The starting design is a 67-residue minibinder made of three helices joined by loops. Its target is the DUF19 domain-containing protein from *Caenorhabditis elegans*, or possibly one domain of it. Everything here, structures and verdicts alike, comes from computation; no binding has been measured.

Target sequence: MCRHLAVFIPILMFLTATCEDSDCTKGPEPTKCLEVLKQIAINSKEFDISNKTSAKTVIENCEKFNHCHHTLDCLTEEKFVYVVNVTFMFCDYVQFFSGPFVPCQTTIEAKVSECNKNWNPFPKETPDQEKMAEVRKTACDNFFGKDNCMQKEITEICGAEMWNGFRKILLALNTALGACKFQDH

Starting design: MDISDKSEEEMLLYVFYLLFKKVLKKDSGGDPSSSFYRKLYKALDKHSDEVQDAFDKFFDAIMELFE

This is the structural model for those sequences.
């Protein structure tokens, strides 16, 4: 990605506007951001979503990365773009699930509602192809519970912001698994 | 430069593997919080070898930034 920022400073210096400038990592800001990125990668090996303490260092570095990742926008090679995007999405999901969603999850699990008990968006595969097609159709028709009951419960207990975050991440997981086709026809 | 649908799916698989890999490897015996995430992460189980290989490549790519 080429940027036209800093065009009005000693412009001749930006003759490196080839958009493939590896020198972009030499300044103090991108160097610090690369170290944050490295720490997130190292800490992710130990990340445990079920352990509140294990997430603390990841969340702290993710907050730093949220503020600095733009300094790495000049890294345009596909592998580096991929790494930055994976890290940004990982951070977003960790901050949600190990942050504001924790009280919501605790309350919902304590209720043991019929909605939660019957919610099965990613059913186990069976060898019977006809039965599996029926199971998948039912799971996709009720992806957020029968009659959208997961939406109703999460919104009622935790608020619309928690529902919107949960919905976003579940739909991303659906994409990752190729499970349900929504909005098709 | 061109991103295929498969590349997006692979990226998201990495992200969800990073989120759940410790829980995927645990016996959840009696931990109530793990039952909620079990509904989400069991589907990743059939991809575990692919995701582990992809995780290792992700980590190696980061280390190359510091060569």
């Amino acid at each position: 990605m080429c940027r036209h920022l800093a065009v009005f400073i000693p412009i001749l210096m930006f003759l490196t506007a080839t958009c493939e400038d590896s020198d972009c990592t030499k300044g103090p800001e991108p160097t610090k951001c690369l170290e944050v990125l490295k720490q997130i990668a190292i800490n992710s090996k130990e990340f445990d979503i079920s352990n509140k303490t294990s997430a603390k260092t990841v969340i702290e570095n993710c907050e730093k990365f949220n503020h600095c990742h733009h300094t790495l926008d000049c890294l345009t090679e596909e592998k580096f773009v991929y790494v930055v995007n994976v890290t940004f999405m990982f951070c977003d999901y960790v901050q949600f699930f190990s942050g504001p969603f924790v009280p919501c999850q605790t309350t919902i699990e304590a209720k043991v509602s019929e909605c939660n008990k019957n919610w099965n968006p990613f059913p186990k595969e069976t060898p019977d192809q006809e039965k599996m097609a029926e199971v998948r159709k039912t799971a996709c028709d009720n992806f957020f519970g029968k009659d959208n009951c997961m939406q109703k419960e999460i919104t009622e207990i935790c608020g619309a912001e928690m529902w919107n975050g949960f919905r976003k991440i579940l739909l991303a997981l659906n994409t990752a698994l190729g499970a349900c086709k929504f909005q098709d026809h | 430069m061109d991103i295929s649908d498969k590349s997006e799916e692979e990226m998201l698989l990495y992200v969800f593997y990073l989120l759940f890999k410790k829980v995927l490897k645990k016996d959840s015996g009696g931990d109530p919080s793990s039952s909620f995430y079990r509904k989400l992460y069991k589907a990743l189980d059939k991809h575990s070898d692919e995701v582990q290989d992809a995780f290792d490549k992700f980590f190696d790519a980061i280390m190359e930034l510091f060569e």

In the model, helix 1 of the binder supplies much of the interface. Leu12, Leu13, Val15, Phe16 and Leu19 lie against a greasy surface of the target that includes Met89, Phe90, Tyr93, Leu173 and Ala176. Near the end of that helix, binder Lys21 hydrogen-bonds to the backbone of the target's Ser44 and Lys45, and binder Lys22 forms a salt bridge with target Glu46. Helix 2 places Phe36 among the target's Phe101, Gln105, Trp119 and Phe166, with Tyr37, Lys39 and Leu40 alongside. Helix 3 brings Phe58 to the target's Val83 and Val86, and Glu64 to its Lys79. This design is the first incumbent, the one each variant must beat.

### Variant 1: positions 9, 15 and 59

The mutations are glutamate 9 to threonine, valine 15 to glutamate and phenylalanine 59 to glutamine. Together they are predicted to bind far worse than the starting design, which stays the incumbent. In the incumbent, Val15 sits against the target's Val86, Met89, Phe90 and Tyr93, Glu9 touches its Thr175, and Phe59 covers its Lys45. The variant's model is too uncertain to show new contacts. A likely contributor is the charge that glutamate 15 would bring to a greasy surface, but the three mutations are not separated.

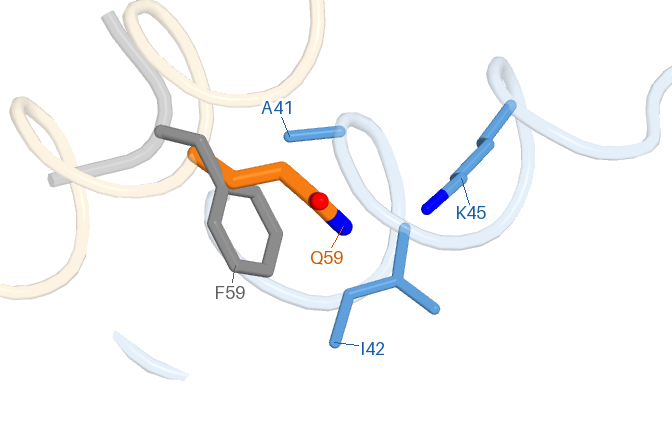
Phenylalanine 59 to glutamine, with the old side chain in gray, the new one in orange and the target's Ala41, Ile42 and Lys45 in blue. Only one of the repeated predictions is pictured each time, with dashes for its possible hydrogen bonds; some don't hold up in repeat predictions, and the text doesn't count them.

### Variant 2: positions 19 and 21

Here leucine 19 becomes glutamate and lysine 21 becomes isoleucine. The pair is computed to be strongly unfavorable, so neither mutation is kept. Leu19 normally rests on the target's Tyr93 and Val94, while the Lys21 side chain hydrogen-bonds to the backbone of target Ser44 and Lys45. No trustworthy pose replaces these contacts. The swap plausibly costs twice, since it puts a charge among greasy residues and removes a polar group that had partners.

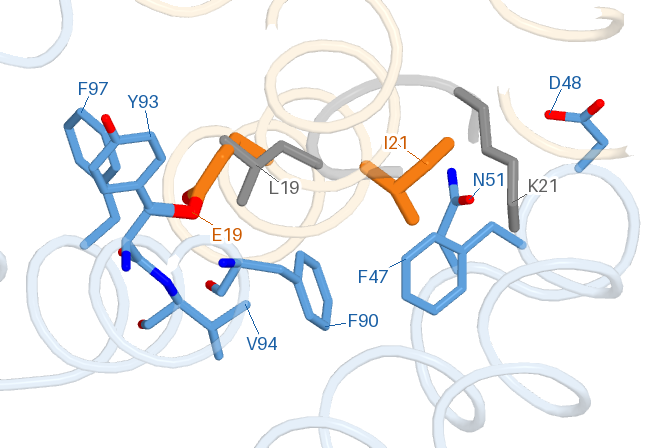
Leucine 19 to glutamate and lysine 21 to isoleucine, near the target's Phe47, Asp48, Asn51, Phe90, Tyr93, Val94 and Phe97.

### Variant 3: positions 14 and 16

Tyrosine 14 to tryptophan is combined with phenylalanine 16 to leucine. The variant is predicted to bind worse, a plain loss but not a collapse, and the starting design remains the incumbent. Trp14 still meets the target's Val86, as Tyr14 did. Leu16 keeps the target's Tyr93 and Leu173 but gives up Ile169, Ala172 and Ala176. Leucine is smaller than phenylalanine and has no ring, which may explain the thinner packing, though tryptophan 14 cannot be cleared of blame.

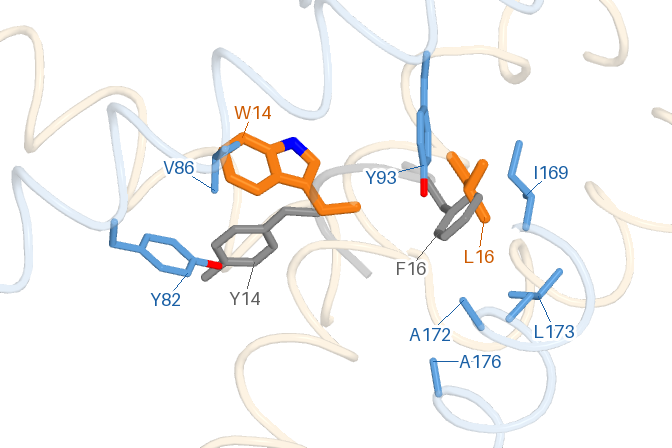
Phenylalanine 16 to leucine and tyrosine 14 to tryptophan, with the target's Tyr82, Val86, Tyr93, Ile169, Ala172, Leu173 and Ala176.

### Variant 4: positions 12, 44 and 55

Leucine 12 turns to phenylalanine, leucine 44 to glutamine and phenylalanine 55 to leucine. This combination is predicted to impair binding severely, and the incumbent is unchanged. Leu12 had been in contact with the target's Met89, Thr175 and Ala176, Phe55 with its Lys45, and Leu44 only marginally with its Leu177. The model of the variant is not firm enough to show where the new side chains go. The bulkier ring at 12 may not fit, but that is only one of three possible causes.

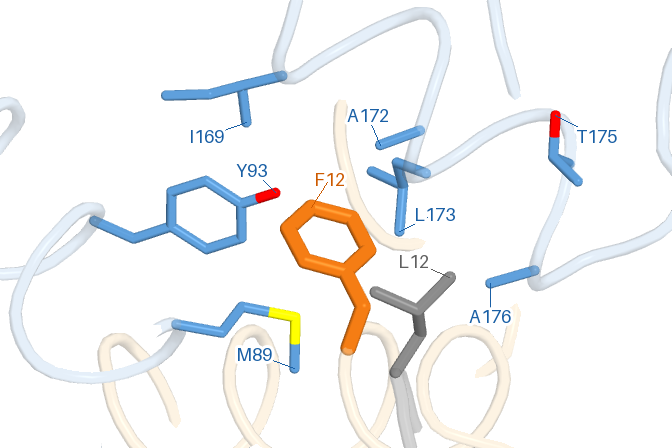
Leucine 12 to phenylalanine, beside the target's Met89, Tyr93, Ile169, Ala172, Leu173, Thr175 and Ala176.

### Variant 5: positions 13, 43 and 58

The mutations are leucine 13 to methionine, alanine 43 to isoleucine and phenylalanine 58 to methionine. Set against the starting design, the variant is predicted to be highly deleterious, and it is dropped. Met13 still touches the target's Ala176, and Ile43 keeps Phe122 but loses Leu177. Met58 leaves Val83 and Val86 for the target's Lys79. Further off, binder Phe36 loses its contacts with target Glu109, including a backbone hydrogen bond. Losing an aromatic ring from the greasy patch at 58 may matter, but the damage is spread across the interface.

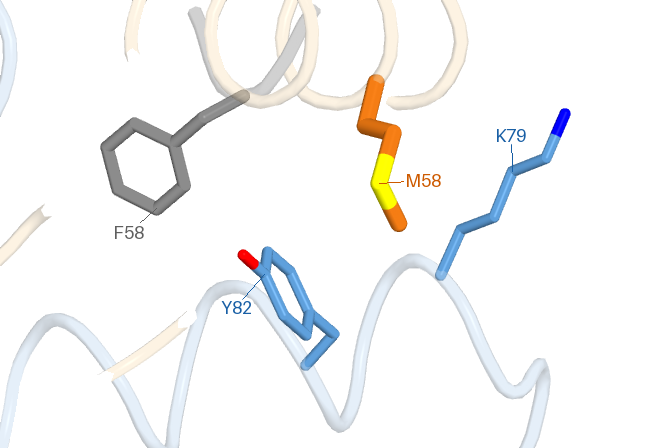
Phenylalanine 58 to methionine, with the old binder laid onto the new pose and the target's Lys79 and Tyr82 shown.

### Variant 6: positions 39, 62 and 65

Now lysine 39 changes to glutamate, isoleucine 62 to valine and leucine 65 to phenylalanine. The set is predicted to be neutral, and the incumbent holds its place. Lys39 had hydrogen-bonded through its side chain to the backbone of the target's Asn116 and Trp119. Glu39 instead bonds to the backbone of Phe122 and packs against Trp119, Asn120 and Pro121. Val62 keeps Val83 but loses Ala41, while Phe65 loses its hold on Leu34 and Phe80. Backbone offers partners to either charge, which may be why reversing it at 39 is tolerated.

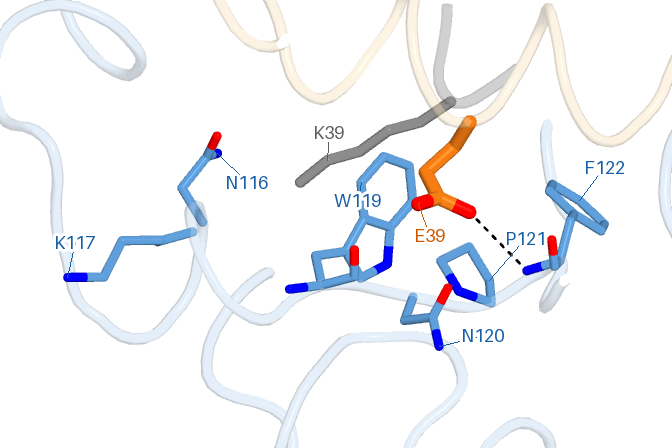
Lysine 39 to glutamate, near the target's Asn116, Lys117, Trp119, Asn120, Pro121 and Phe122.

### Variant 7: positions 13, 20 and 35

Leucine 13 to tryptophan, phenylalanine 20 to valine and serine 35 to tyrosine arrive together. Their combined effect is predicted to be deleterious, so the starting design stays in front. Trp13 gains the target's Ala172 and Leu173 while keeping Ala176, and Tyr35 gains hydrogen bonds to Glu109 and Lys117. Against that, Val20 loses the target's Ile49, and neighboring Leu12 loses Thr175 and Ala176. One reading is that the large tryptophan gains its contacts at its neighbors' expense.

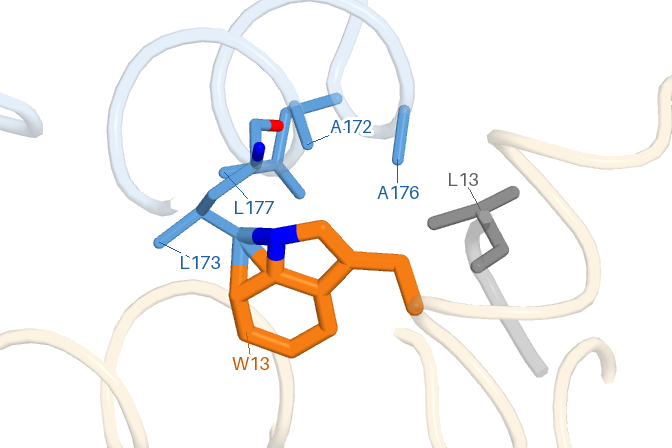
Leucine 13 to tryptophan, with the target's Ala172, Leu173, Ala176 and Leu177.

### Variant 8: positions 1, 37 and 59

This variant carries methionine 1 to histidine, tyrosine 37 to threonine and phenylalanine 59 to methionine. It is computed to be neither favorable nor unfavorable, and none of the three is adopted. Residue 1 has no lasting contact before or after. Thr37 gives up Tyr37's packing on the target's Ile49 and Phe97 and its hydrogen bond to Gln105, and Met59 lets go of Lys45. The contacts do not explain why so much can be lost at no predicted cost; small gains on helix 3 may offset some of it.

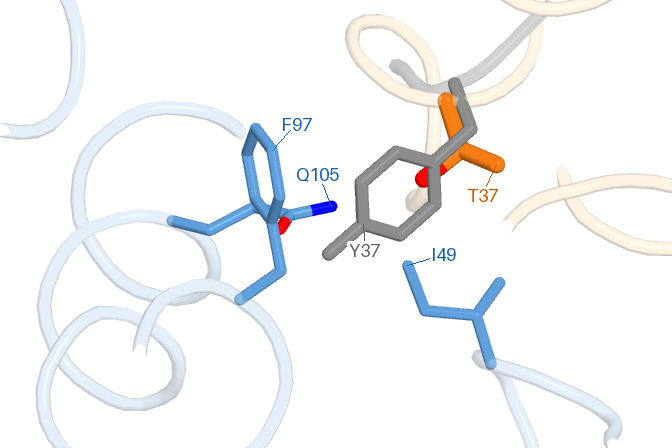
Tyrosine 37 to threonine, beside the target's Ile49, Phe97 and Gln105.

### Variant 9: positions 1, 63 and 64

Methionine 1 to arginine, methionine 63 to tyrosine and glutamate 64 to aspartate are made at once. The variant is predicted to bind far better than the starting design and becomes the new incumbent, carrying all three mutations forward. Arg1 forms a salt bridge with the target's Asp73 and packs on Val81 and Asn85, where Met1 had no steady partner. Asp64 keeps the salt bridge to target Lys79 and adds contact with Phe80. Tyr63 does not reach the target. Opposite charges pairing at Arg1 and Asp73 offer a plausible reason, although the three mutations are never tested apart.

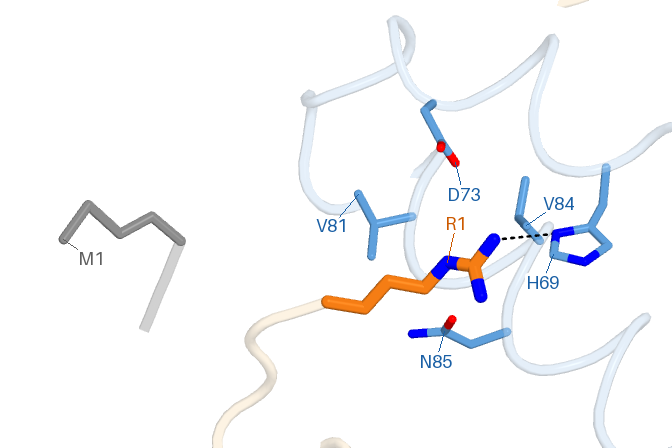
Methionine 1 to arginine, with the old binder laid onto the new pose and the target's His69, Asp73, Val81, Val84 and Asn85.

### Variant 10: positions 29, 34 and 61

On the new incumbent, glycine 29 becomes leucine, serine 34 aspartate and alanine 61 leucine. The result is predicted to be far worse, and the incumbent keeps its own residues. Gly29 has no target contact and Ser34 only grazes the target's Glu109, whereas Ala61 sits on Lys79. The variant's pose is too unsure to interpret. Aspartate 34 would place a negative charge near Glu109, and leucine 61 would add bulk at a contact; either could contribute.

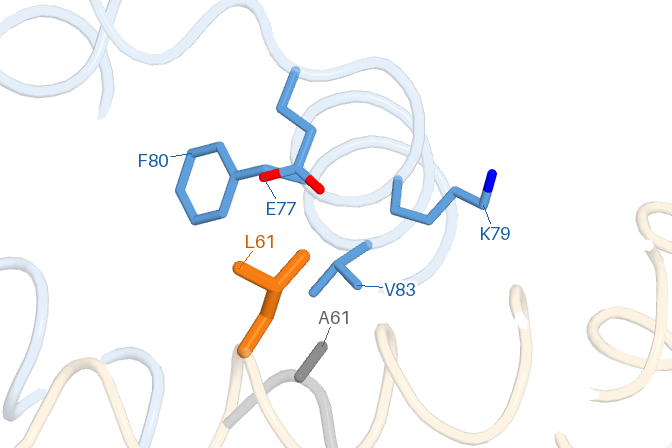
Alanine 61 to leucine, near the target's Glu77, Lys79, Phe80 and Val83.

### Variant 11: positions 12, 21 and 43

Leucine 12 to lysine, lysine 21 to methionine and alanine 43 to aspartate make up this variant. Binding is predicted to be badly impaired, and all three are discarded. In the incumbent, Leu12 lies on the target's Met89 and Ala176, Lys21 hydrogen-bonds to the backbone of Ser44 and Lys45, and Ala43 touches Phe122. No reliable contacts can be read afterwards. The mutations put charge where the target is greasy and remove it where the target offers polar partners, a likely but unseparated cause.

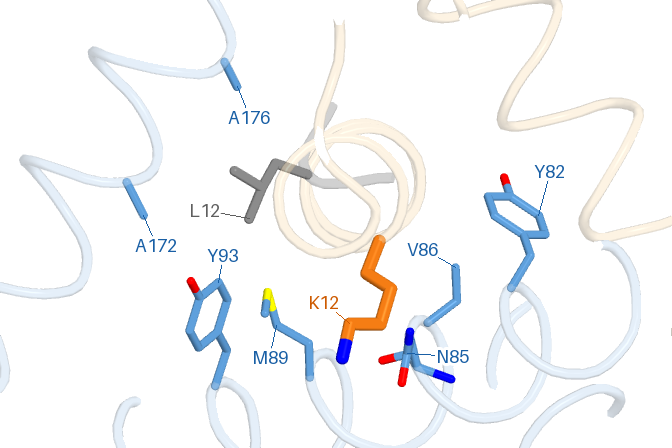
Leucine 12 to lysine, with the variant laid onto the earlier design's pose and the target's Tyr82, Asn85, Val86, Met89, Tyr93, Ala172 and Ala176.

### Variant 12: positions 18 and 37

The two mutations are leucine 18 to proline and tyrosine 37 to tryptophan. They are predicted to bind far worse than the incumbent, which therefore stands. Yet Pro18 still meets the target's Ser44 and Phe90, and Trp37 still meets Ile49, Phe97 and Gln105. Among the losses nearby are Phe20's contact with Ile49 and Lys21's hydrogen bond to the backbone of Ser44. The direct contacts do not account for the size of the drop. Proline disfavors the middle of a helix, so strain in helix 1 is a reasonable suspicion.

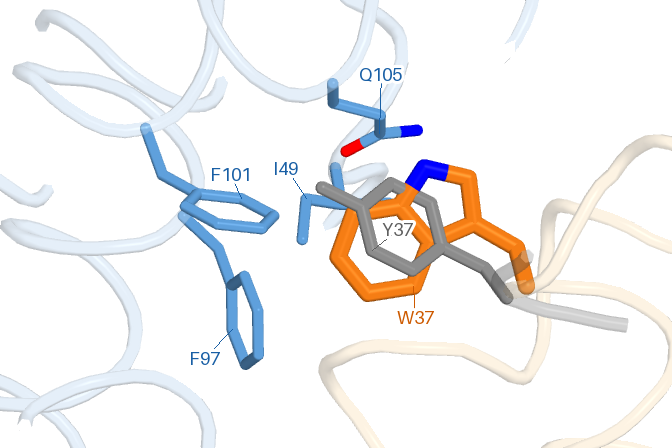
Tyrosine 37 to tryptophan, with the target's Ile49, Phe97, Phe101 and Gln105.

### Variant 13: positions 8 and 58

Glutamate 8 and phenylalanine 58 both change to tyrosine. The computed effect is neutral, so the incumbent retains its glutamate and phenylalanine. Tyr8 picks up the target's Met89, where Glu8 had no steady contact. Tyr58 preserves every contact of Phe58, with Ala41, Tyr82, Val83 and Val86, and adds a hydrogen bond to Thr87. Tyrosine keeps the aromatic ring and adds a hydroxyl, which fits the preserved packing, though the extra contacts bring no predicted gain here.

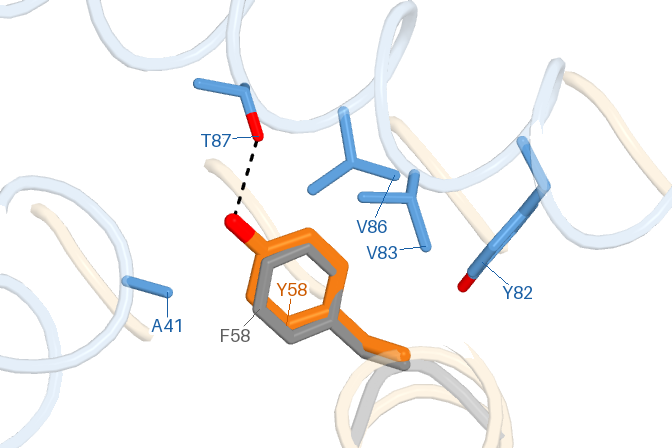
Phenylalanine 58 to tyrosine, near the target's Ala41, Tyr82, Val83, Val86 and Thr87.

### Variant 14: positions 11 and 29

Methionine 11 to phenylalanine is paired with glycine 29 to leucine. This too is predicted to be neutral, and the incumbent carries on without either. Phe11 holds the target's Val86 but loses Tyr82, Asn85 and Met89, while Leu29 finds no partner, just as Gly29 had none. Elsewhere, Leu12 gains Ala172 and Val23 gains Ile49. These may balance the loss at 11, where one greasy side chain has replaced another.

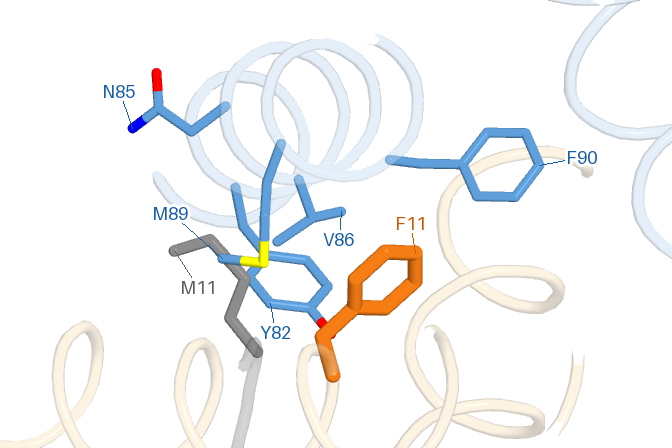
Methionine 11 to phenylalanine, with the target's Tyr82, Asn85, Val86, Met89 and Phe90.

### Variant 15: positions 36 and 43

Phenylalanine 36 turns to aspartate and alanine 43 to tryptophan. The change is computed to be very unfavorable, leaving the incumbent as it was. Phe36 packs on the target's Phe101, Gln105, Trp119, Met150 and Phe166, and its backbone hydrogen-bonds to Glu109. Ala43 touches Phe122. The variant yields no dependable pose. Aspartate is small and charged, a poor match for so many greasy neighbors and for nearby Glu109, but the bulk of tryptophan 43 may also hurt.

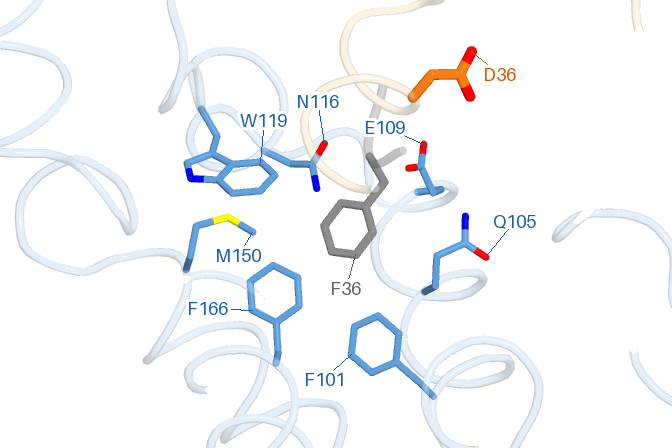
Phenylalanine 36 to aspartate, with the variant laid onto the earlier design's pose and the target's Phe101, Gln105, Glu109, Asn116, Trp119, Met150 and Phe166.

### Variant 16: positions 19 and 61

This time leucine 19 is replaced by tyrosine and alanine 61 by tryptophan. The variant is predicted to bind far worse, and the incumbent survives. Locally the contacts look rich: Tyr19 hydrogen-bonds to the target's Ser98 and to the backbone of Phe97, and Trp61 adds Tyr82 and Val83 to Lys79. But the whole pose shifts, Met11 loses Asn85 and Met89, and Leu12 loses Ala176. Added bulk at both sites may push the binder out of its preferred placement.

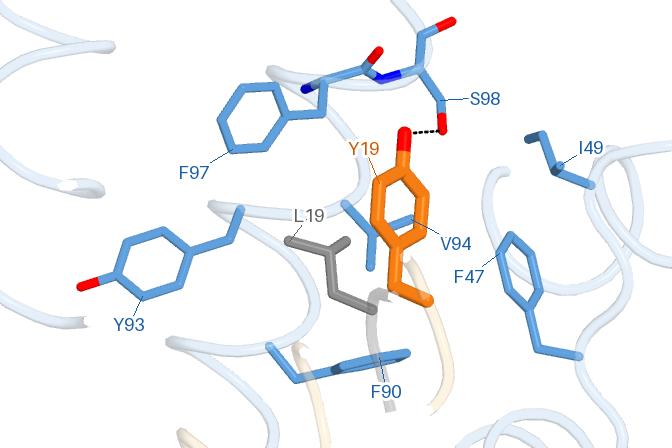
Leucine 19 to tyrosine, near the target's Phe47, Ile49, Phe90, Tyr93, Val94, Phe97 and Ser98.

### Variant 17: positions 36 and 58

Phenylalanine 36 to methionine joins phenylalanine 58 to tyrosine. The pair is predicted to improve binding, a plain gain, and both mutations enter the new incumbent. Met36 keeps the backbone hydrogen bond to the target's Glu109 and the packing on Trp119 and Phe166, but drops Phe101, Gln105 and Met150. Tyr58 holds Ala41, Val83 and Val86 and hydrogen-bonds to Thr87. Lys21 also gains a hydrogen bond to the backbone of Phe47. Methionine stays greasy, which suits this site, but the contacts do not show which mutation brings the gain.

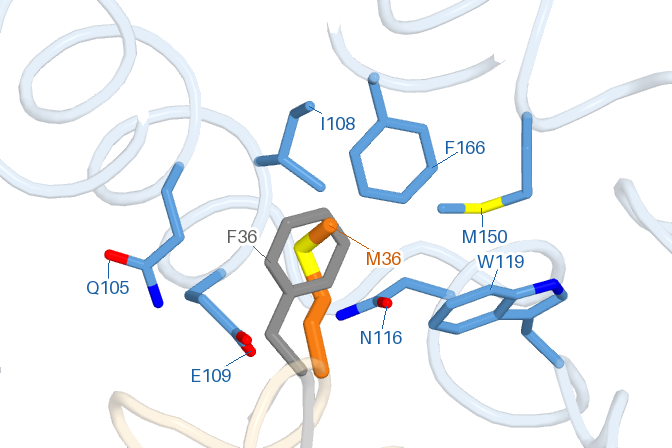
Phenylalanine 36 to methionine, with the target's Gln105, Ile108, Glu109, Asn116, Trp119, Met150 and Phe166.

### Variant 18: positions 8, 51 and 61

Glutamate 8 to tyrosine, valine 51 to glutamine and alanine 61 to leucine are added to the incumbent. They are predicted to be strongly deleterious, and none is kept. Tyr8 only brushes the target's Met89, and residue 51 has no steady contact either way. Leu61 keeps Lys79 and gains Val83. Meanwhile, Lys21 loses its hydrogen bond to the backbone of Phe47, and Lys57 loses Tyr82. Extra size at 61 may disturb the fit, though the contacts alone do not settle it.

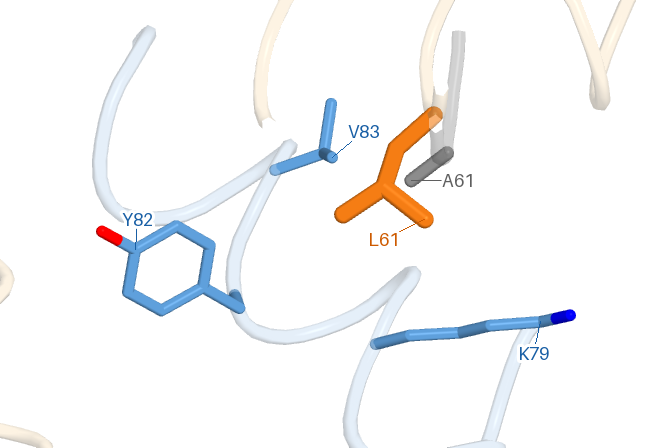
Alanine 61 to leucine, beside the target's Lys79, Tyr82 and Val83.

### The final design

The overall best is the incumbent left standing: the starting design with arginine 1, methionine 36, tyrosine 58, tyrosine 63 and aspartate 64. It is predicted to bind far better than the start.

Final design: RDISDKSEEEMLLYVFYLLFKKVLKKDSGGDPSSSMYRKLYKALDKHSDEVQDAFDKYFDAIYDLFE

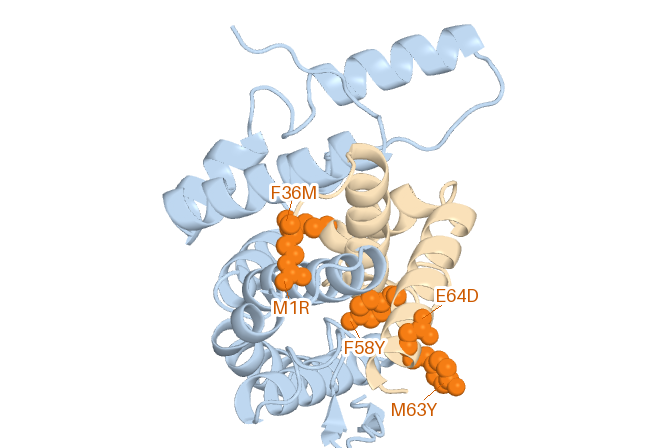
The whole final complex, with the target in pale blue, the binder in pale orange and the side chains that differ from the start as orange spheres.

### What this target wants from a binder

The predictions favor a greasy face on helix 1. Positions 12, 13, 15, 16 and 19 meet target residues such as Met89, Phe90, Tyr93, Leu173 and Ala176, and call for hydrophobic side chains of the right size. Variants with a charge at 12, 15 or 19 all fare far worse, and bulkier rings at 12, 13 or 19 also appear in losing sets. Position 11 seems more forgiving, and proline at 18 is best avoided.

Position 21 favors lysine, whose side chain reaches the target's backbone around Ser44 to Phe47; both greasy replacements sit in variants that fail badly. Salt bridges are worth keeping where the target offers a partner: Lys22 with Glu46, Asp64 with Lys79 and, most likely, Arg1 with Asp73.

On helix 2, position 36 needs a greasy side chain near Trp119 and Phe166. Methionine appears in a winning pair, aspartate in a failing one. Positions 37 and 39 look tolerant, since threonine and glutamate there come at no predicted cost. On helix 3, position 58 suits an aromatic ring, and tyrosine can also hydrogen-bond to Thr87.

Small residues deserve respect. Every variant that enlarges alanine 43 or alanine 61 is predicted to do far worse, even when new contacts appear. Because mutations were always made in groups, these remain patterns to test singly, not proven rules.